Mutations of a minibinder directed against an archease

The target is an archease from Planctomycetota, possibly a single domain of the protein: MAWELIDHTGDVGVTARAPTLEELFAESARAMFSIIAEGLAPASPAGTDSFAVAGSSPEEELRDFLSELLYRFSADRRMYVGFTAAPGKVDAAWELYDPVRHPLLTELKAVTYHQLEVVREGDFWKGRVIFDV

The starting binder is a helical miniprotein of 66 residues: SIERLAERLYERFKDDEELFEENYRAMRRFYRSNPDIFSPEDERRAKKIMDEAYRLILEKKYRERQ

Predicted starting complex, target first:
């Protein structure tokens, strides 16, 4: 697991590193939901959503991916509890939000473009995402 | 179980009572806003879990006084 919290200067965000772009997306999503809520019980997924990773516009794709997950959490009560990277996609397992299983830590309003970065560093991808709180 | 979840909530929030209280209020609003998904028994169970966690928080604070 290779992500770090950014929580200084009033910004909340994450940096992540991974060997593939798909794994970077998965790590970034794990990080985002770890900021939102604490999982207090073993995951019990009710469903899985699939998201394509094309790689042609990695920064926009990452922002759009995380924004869609955040939207489905707020609109459909999908608490994402597991992520599986595969060639060309990420599968995101979810369970219905339950306040005693997933107490909220930080309310995220949006995934921003501020300092958004996805770059290749040698054999790894590095990502940085800042959230609006 | 009620006891296990309550202990996990206690461990997570024992030093942040304000965030615990925010979650307590959020829990009550959530169940009331979703009556088609959750029954009154679901809310009563959640309340028991949260009340037990709160009892543990208060007990910790009492023990830490001389």
């Amino acid at each position: 697991m290779a992500w770090e919290l950014i929580d200084h200067t009033g910004d909340v965000g994450v940096t992540a590193r991974a060997p593939t772009l798909e794994e970077l997306f998965a790590e970034s999503a794990r990080a985002m939901f770890s900021i939102i809520a604490e999982g207090l019980a073993p995951a019990s997924p009710a469903g899985t959503d699939s998201f394509a990773v094309a790689g042609s516009s990695p920064e926009e794709e990452l922002r759009d991916f995380l924004s869609e997950l955040l939207y489905r959490f707020s609109a459909d009560r999908r608490m994402y509890v597991g992520f599986t990277a595969a060639p060309g996609k990420v599968d995101a397992a979810w369970e219905l939000y339950d306040p005693v299983r997933h107490p909220l830590l930080t309310e995220l309003k949006a995934v921003t473009y501020h300092q958004l970065e996805v770059v290749r560093e040698g054999d790894f991808w590095k990502g940085r995402v800042i959230f609006d709180v | 179980s009620i006891e296990r979840l309550a202990e996990r909530l206690y461990e997570r929030f024992k030093d942040d009572e304000e965030l615990f209280e925010e979650n307590y209020r959020a829990m009550r609003r959530f169940y009331r806003s979703n009556p088609d998904i959750f029954s009154p028994e679901d809310e009563r169970r959640a309340k028991k879990i949260m009340d037990e966690a709160y009892r543990l928080i208060l007990e910790k604070k009492y023990r830490e006084r001389q």

The site consists mostly of target loops, where hydrophobic L40, Y97, P99, V100, P103, L104 and L105 lie among charged E38, R77 and D98. All structures and binding outcomes described here are computed, not measured. Mutations always refer to the binder, and each mutant is built on the running best, initially the starting design.

1. I49V shortens a helix 3 residue that packs against target V100. Bearing this substitution, the binder is predicted to bind less strongly, and the starting design stays. No reliable pose emerges, but the missing methyl group may have helped to cover V100.

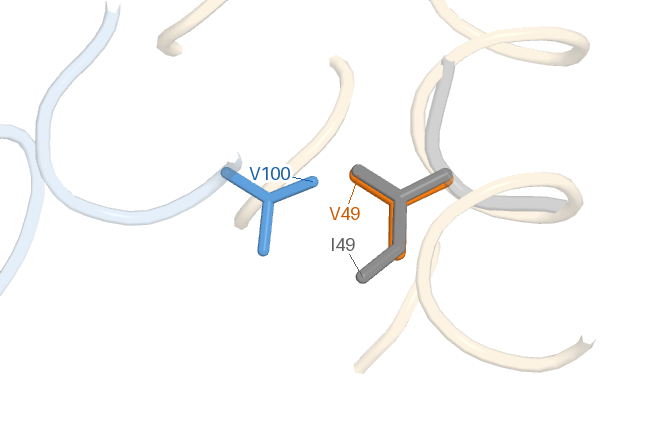
I49V laid onto the earlier pose near target V100, with the old side chain gray, the new one orange and target residues blue. These views use one predicted model apiece and draw its polar contacts as dashes; only those that persist from model to model count as bonds in the text.

2. L9M+M27N alters a helix 1 leucine touching target L40 and P103 and a helix 2 methionine touching target P99. The pair is predicted to reduce affinity and is dropped. The mutant's placement is uncertain. Either a more flexible chain at 9 or a polar amide beside proline could be responsible.

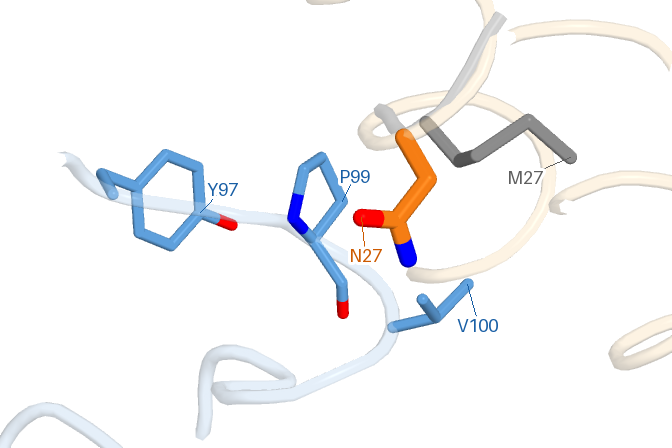
M27N laid onto the earlier pose, with target Y97, P99 and V100.

3. E22R+M27A changes two helix 2 residues: E22 has no stable partner, and M27 rests on target P99. This variant is a much stronger predicted binder and becomes the running best. A27 still meets P99, while R22 makes no persistent contact. Binder F38 gains packing on target D98, and binder N23 loses it on target P103. A small nonpolar group may fit P99 better, or the charge reversal may help; the two are not separated.

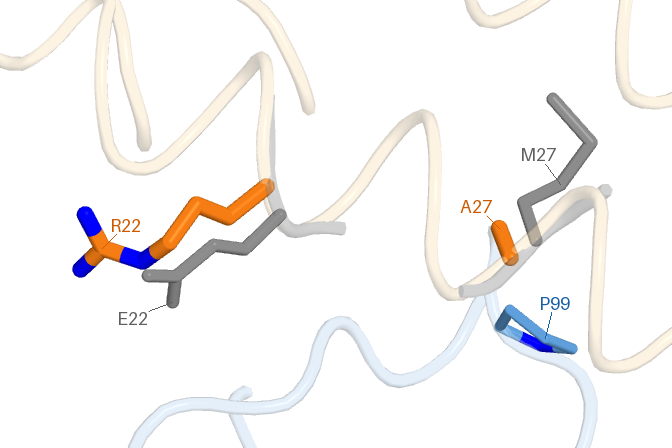
M27A and E22R, with target P99.

4. F30I+F38Y replaces a helix 2 ring lying against target R77, Y97 and P99 and a loop ring lying against target D98. With both in place, the binder is expected to bind better, and both are kept. I30 retains Y97 and P99, and binder Y38 hydrogen-bonds to the Y97 backbone. Binder R12 and I37 gain packing on target L40 and L96, respectively, while binder N34 loses its hydrogen bond to R77. The added hydroxyl is a plausible contributor, though not tested alone.

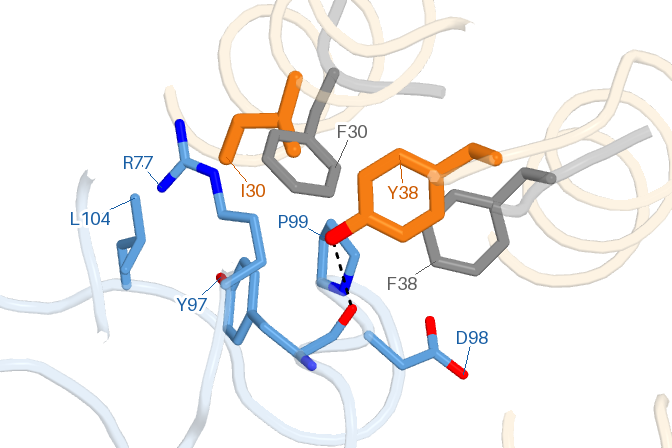
F30I and F38Y, with target R77, Y97, D98, P99 and L104.

5. R12Y+Y31D removes a helix 1 arginine that salt-bridges target E38 and packs on E38 and L40, and a helix 2 tyrosine that hydrogen-bonds to target D98 and packs on P99. In the prediction, the binder binds far less avidly, and the pair is discarded. No dependable pose is found. Tyrosine cannot form the salt bridge, and aspartate may repel D98.

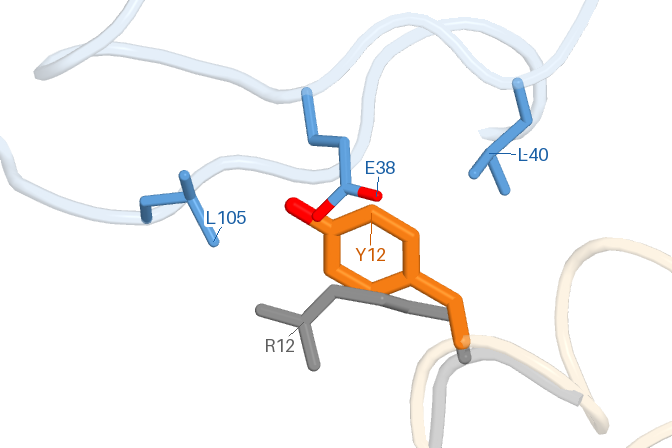
R12Y laid onto the earlier pose, with target E38, L40 and L105.

6. S1G+I30F changes the N-terminal serine, which has no stable contact, and restores phenylalanine where I30 touches target Y97 and P99. Bearing these substitutions, the binder is predicted to bind less strongly, so neither is kept. F30 touches the same residues, binder N34 regains its bond to target R77, and binder L5 packs on target V100. These contacts do not explain the decline. Isoleucine may fit better, although S1G clouds the comparison.

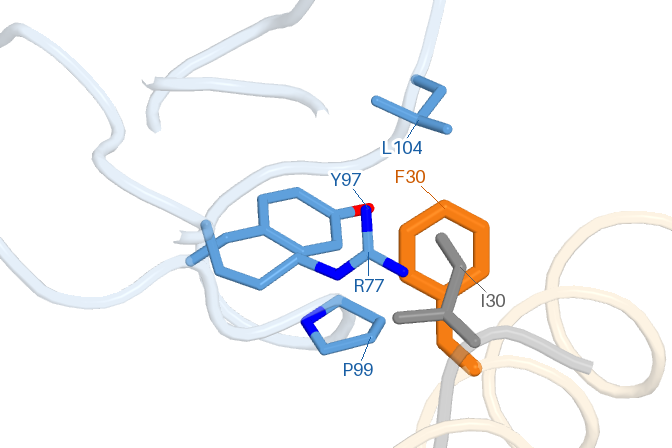
I30F, with target R77, Y97, P99 and L104.

7. A26D places a carboxylate on helix 2, where alanine has no lasting target contact. Compared with the running best, it is predicted to enhance affinity and is carried forward. D26 only grazes target L104, which hardly accounts for the gain. It might help orient the binder's nearby R22 and R29.

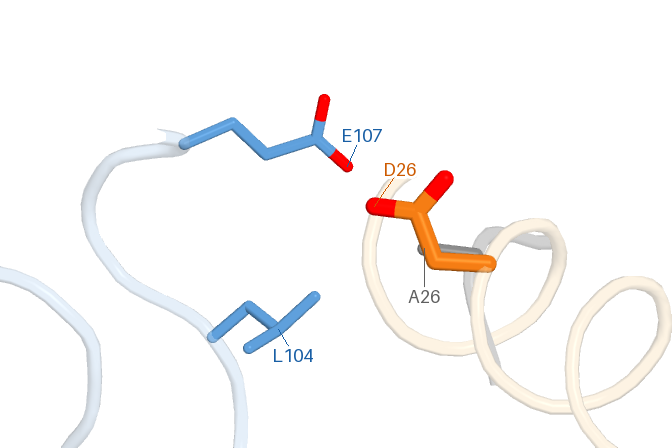
A26D, with target L104 and E107.

8. R12I+R22E replaces the arginine paired with target E38 and another that by now hydrogen-bonds to the backbone of target L105. The variant is a far weaker predicted binder and is set aside. I12 still packs on E38 and L40 but forms no salt bridge, and E22 has no stable partner. Binder L9 gains target P103, while binder I37 loses target R77. Packing apparently cannot make up for losing both polar interactions.

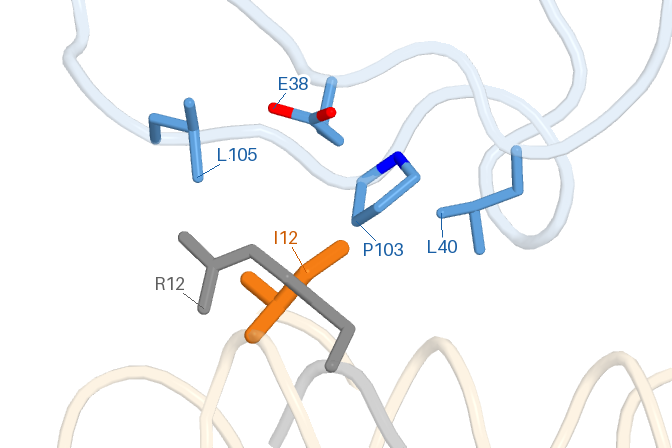
R12I, with target E38, L40, P103 and L105.

9. L9P replaces the helix 1 leucine resting on target L40. With proline in place, the binder is expected to bind much worse, and L9 is retained. The complex cannot be placed with confidence. Proline lacks the backbone NH needed within a helix, so it probably distorts helix 1 as well as removing leucine's packing.

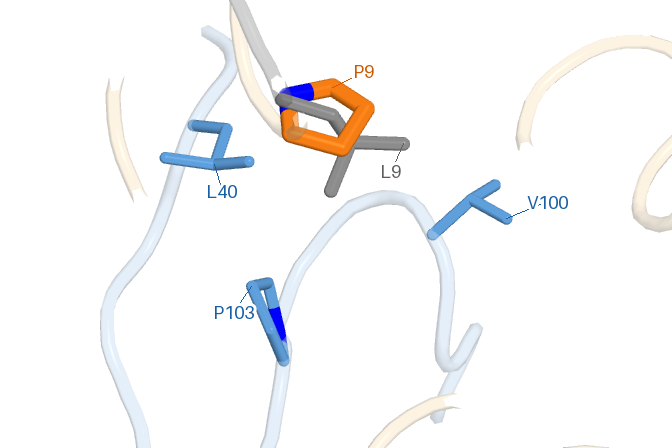
L9P laid onto the earlier pose, with target L40, V100 and P103.

10. L5F enlarges a helix 1 residue that only brushes target A41, V100 and R101. The modelled binder binds less avidly, and the mutation is dropped. F5 packs on V100 and R101, but binder R8 loses its hydrogen bond to the target L40 backbone and binder M50 loses V100. The ring seems to make its contacts at its neighbours' expense.

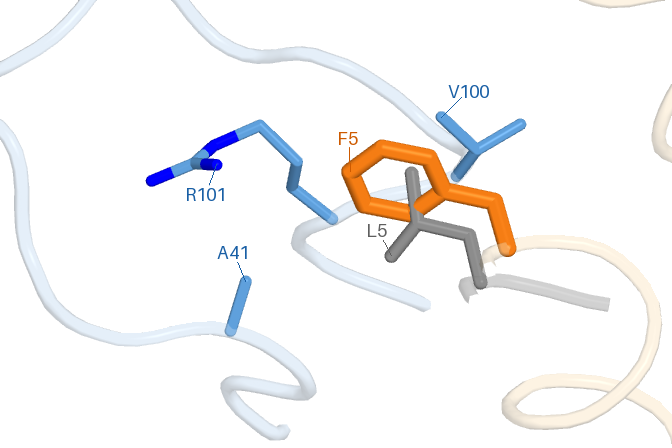
L5F, with target A41, V100 and R101.

11. L19D+M50S alters a helix 2 leucine lightly touching target L104 and L105 and a helix 3 methionine packed on target V100. Bearing both, the binder is predicted to bind far less strongly, and neither is kept. Neither new residue holds a contact. Binder N23 loses its hydrogen bond to the L104 backbone, although binder R8 gains target A41. Short polar side chains probably leave these hydrophobic surfaces poorly covered.

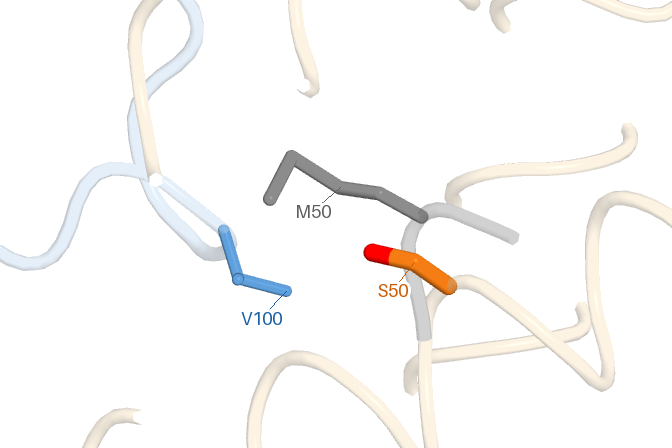
M50S, with target V100.

12. I30S shrinks the helix 2 residue now packed against target R77 and Y97. It is predicted to reduce affinity sharply, so I30 stays. S30 makes only glancing contact with target R77, Y97 and P99, and the binder shifts. Together with mutant 6, this suggests a need for hydrophobic bulk of moderate size.

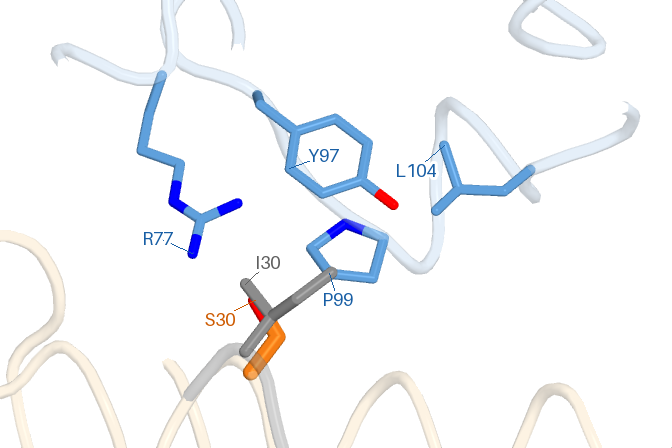
I30S, with target R77, Y97, P99 and L104.

13. R12T+R29K changes the partner of target E38 and a helix 2 arginine that salt-bridges target E107 while lying near the like-charged target R77. This variant is a much weaker predicted binder and is not adopted. T12 just reaches target E38 and L105, K29 has no stable contact, and binder L9 gains target P103. The loss of both salt bridges is the likely cause.

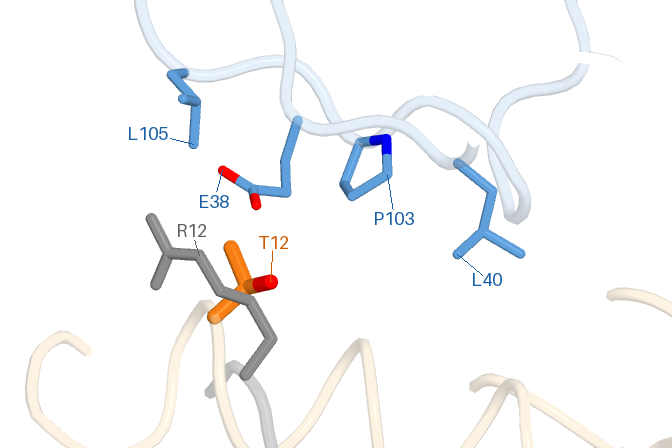
R12T, with target E38, L40, P103 and L105.

14. R12K+R22Q again exchanges the arginines that engage target E38 and L40 and the L105 backbone. With these in place, the binder is expected to bind worse, and both arginines stay. K12 keeps the E38 salt bridge but loses L40, and Q22 holds no contact. The decline is milder than in the other position 12 mutants, suggesting that positive charge matters, though each carries a second mutation.

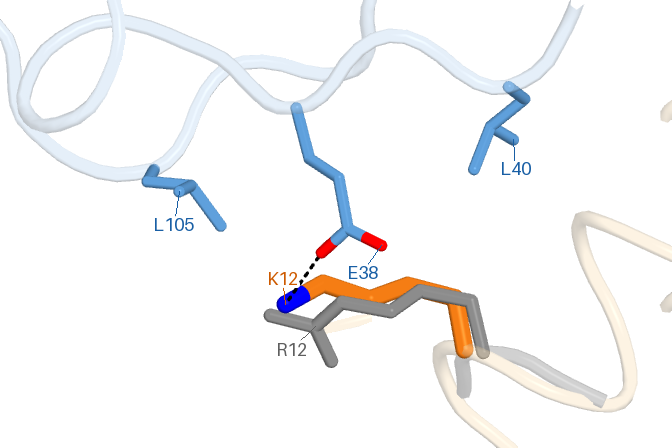
R12K, with target E38, L40 and L105.

15. N23V replaces a helix 2 asparagine that packs on target P103 and hydrogen-bonds to the L104 backbone. The binder is predicted to bind more avidly, and this becomes the running best. V23 keeps P103 without the hydrogen bond. A nonpolar group may suit this proline and leucine surface, since burying an amide can cost more than its bond repays.

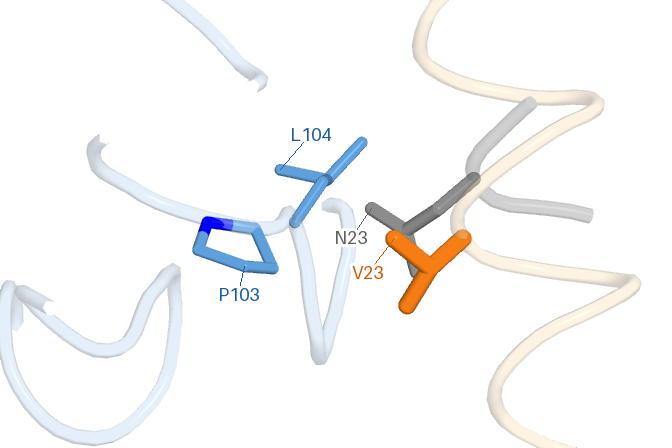
N23V, with target P103 and L104.

16. Y38D replaces the binder's loop tyrosine, which packs on target R77 and hydrogen-bonds to the Y97 backbone. Bearing this substitution, the binder is predicted to bind far less strongly, and the tyrosine is retained. No trustworthy pose results. Aspartate presumably lacks the ring's reach and surface, whatever its attraction to R77.

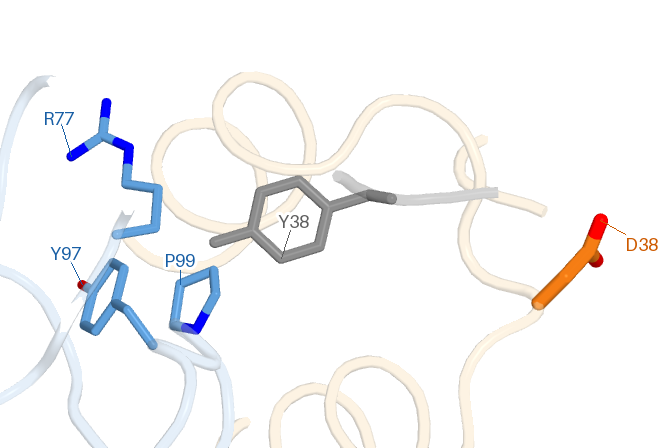
Y38D laid onto the earlier pose, with target R77, Y97 and P99.

The best design overall is mutant 15, carrying E22R+N23V+A26D+M27A+F30I+F38Y. Its interface is modelled confidently, and its predicted binding far exceeds that of the start.

Its sequence is: SIERLAERLYERFKDDEELFERVYRDARRIYRSNPDIYSPEDERRAKKIMDEAYRLILEKKYRERQ

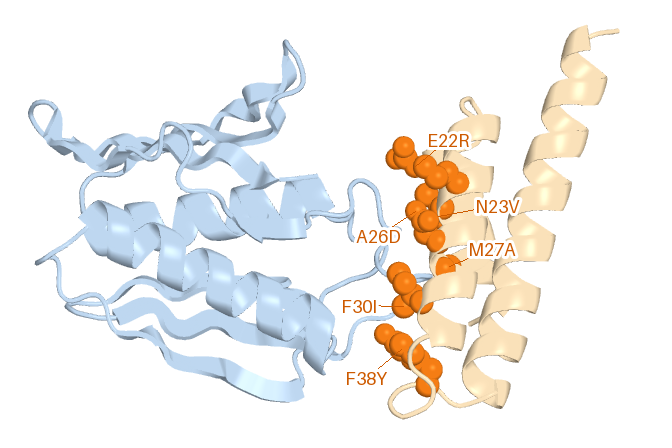
The whole final complex, with the target pale blue, the binder pale orange and side chains differing from the start as orange spheres.

Against this target, the predictions favor a well-fitted hydrophobic centre. Binder V23 meets target P103, A27 meets P99, I30 meets Y97 and L9 meets L40, while L5, I49 and M50 cover V100. They also favor tyrosines at binder positions 31 and 38, bonding to target D98 and the Y97 backbone, and aspartate at 26, whose role is unclear. Arginines at binder positions 12, 22 and 29 engage target E38, the L105 backbone and E107, although the support for these and for Y31 comes from double mutants. The predictions disfavor proline within helix 1, a bulky ring at 5, a shorter chain at 49, and short polar residues in place of I30, Y38 or the L19 and M50 pair.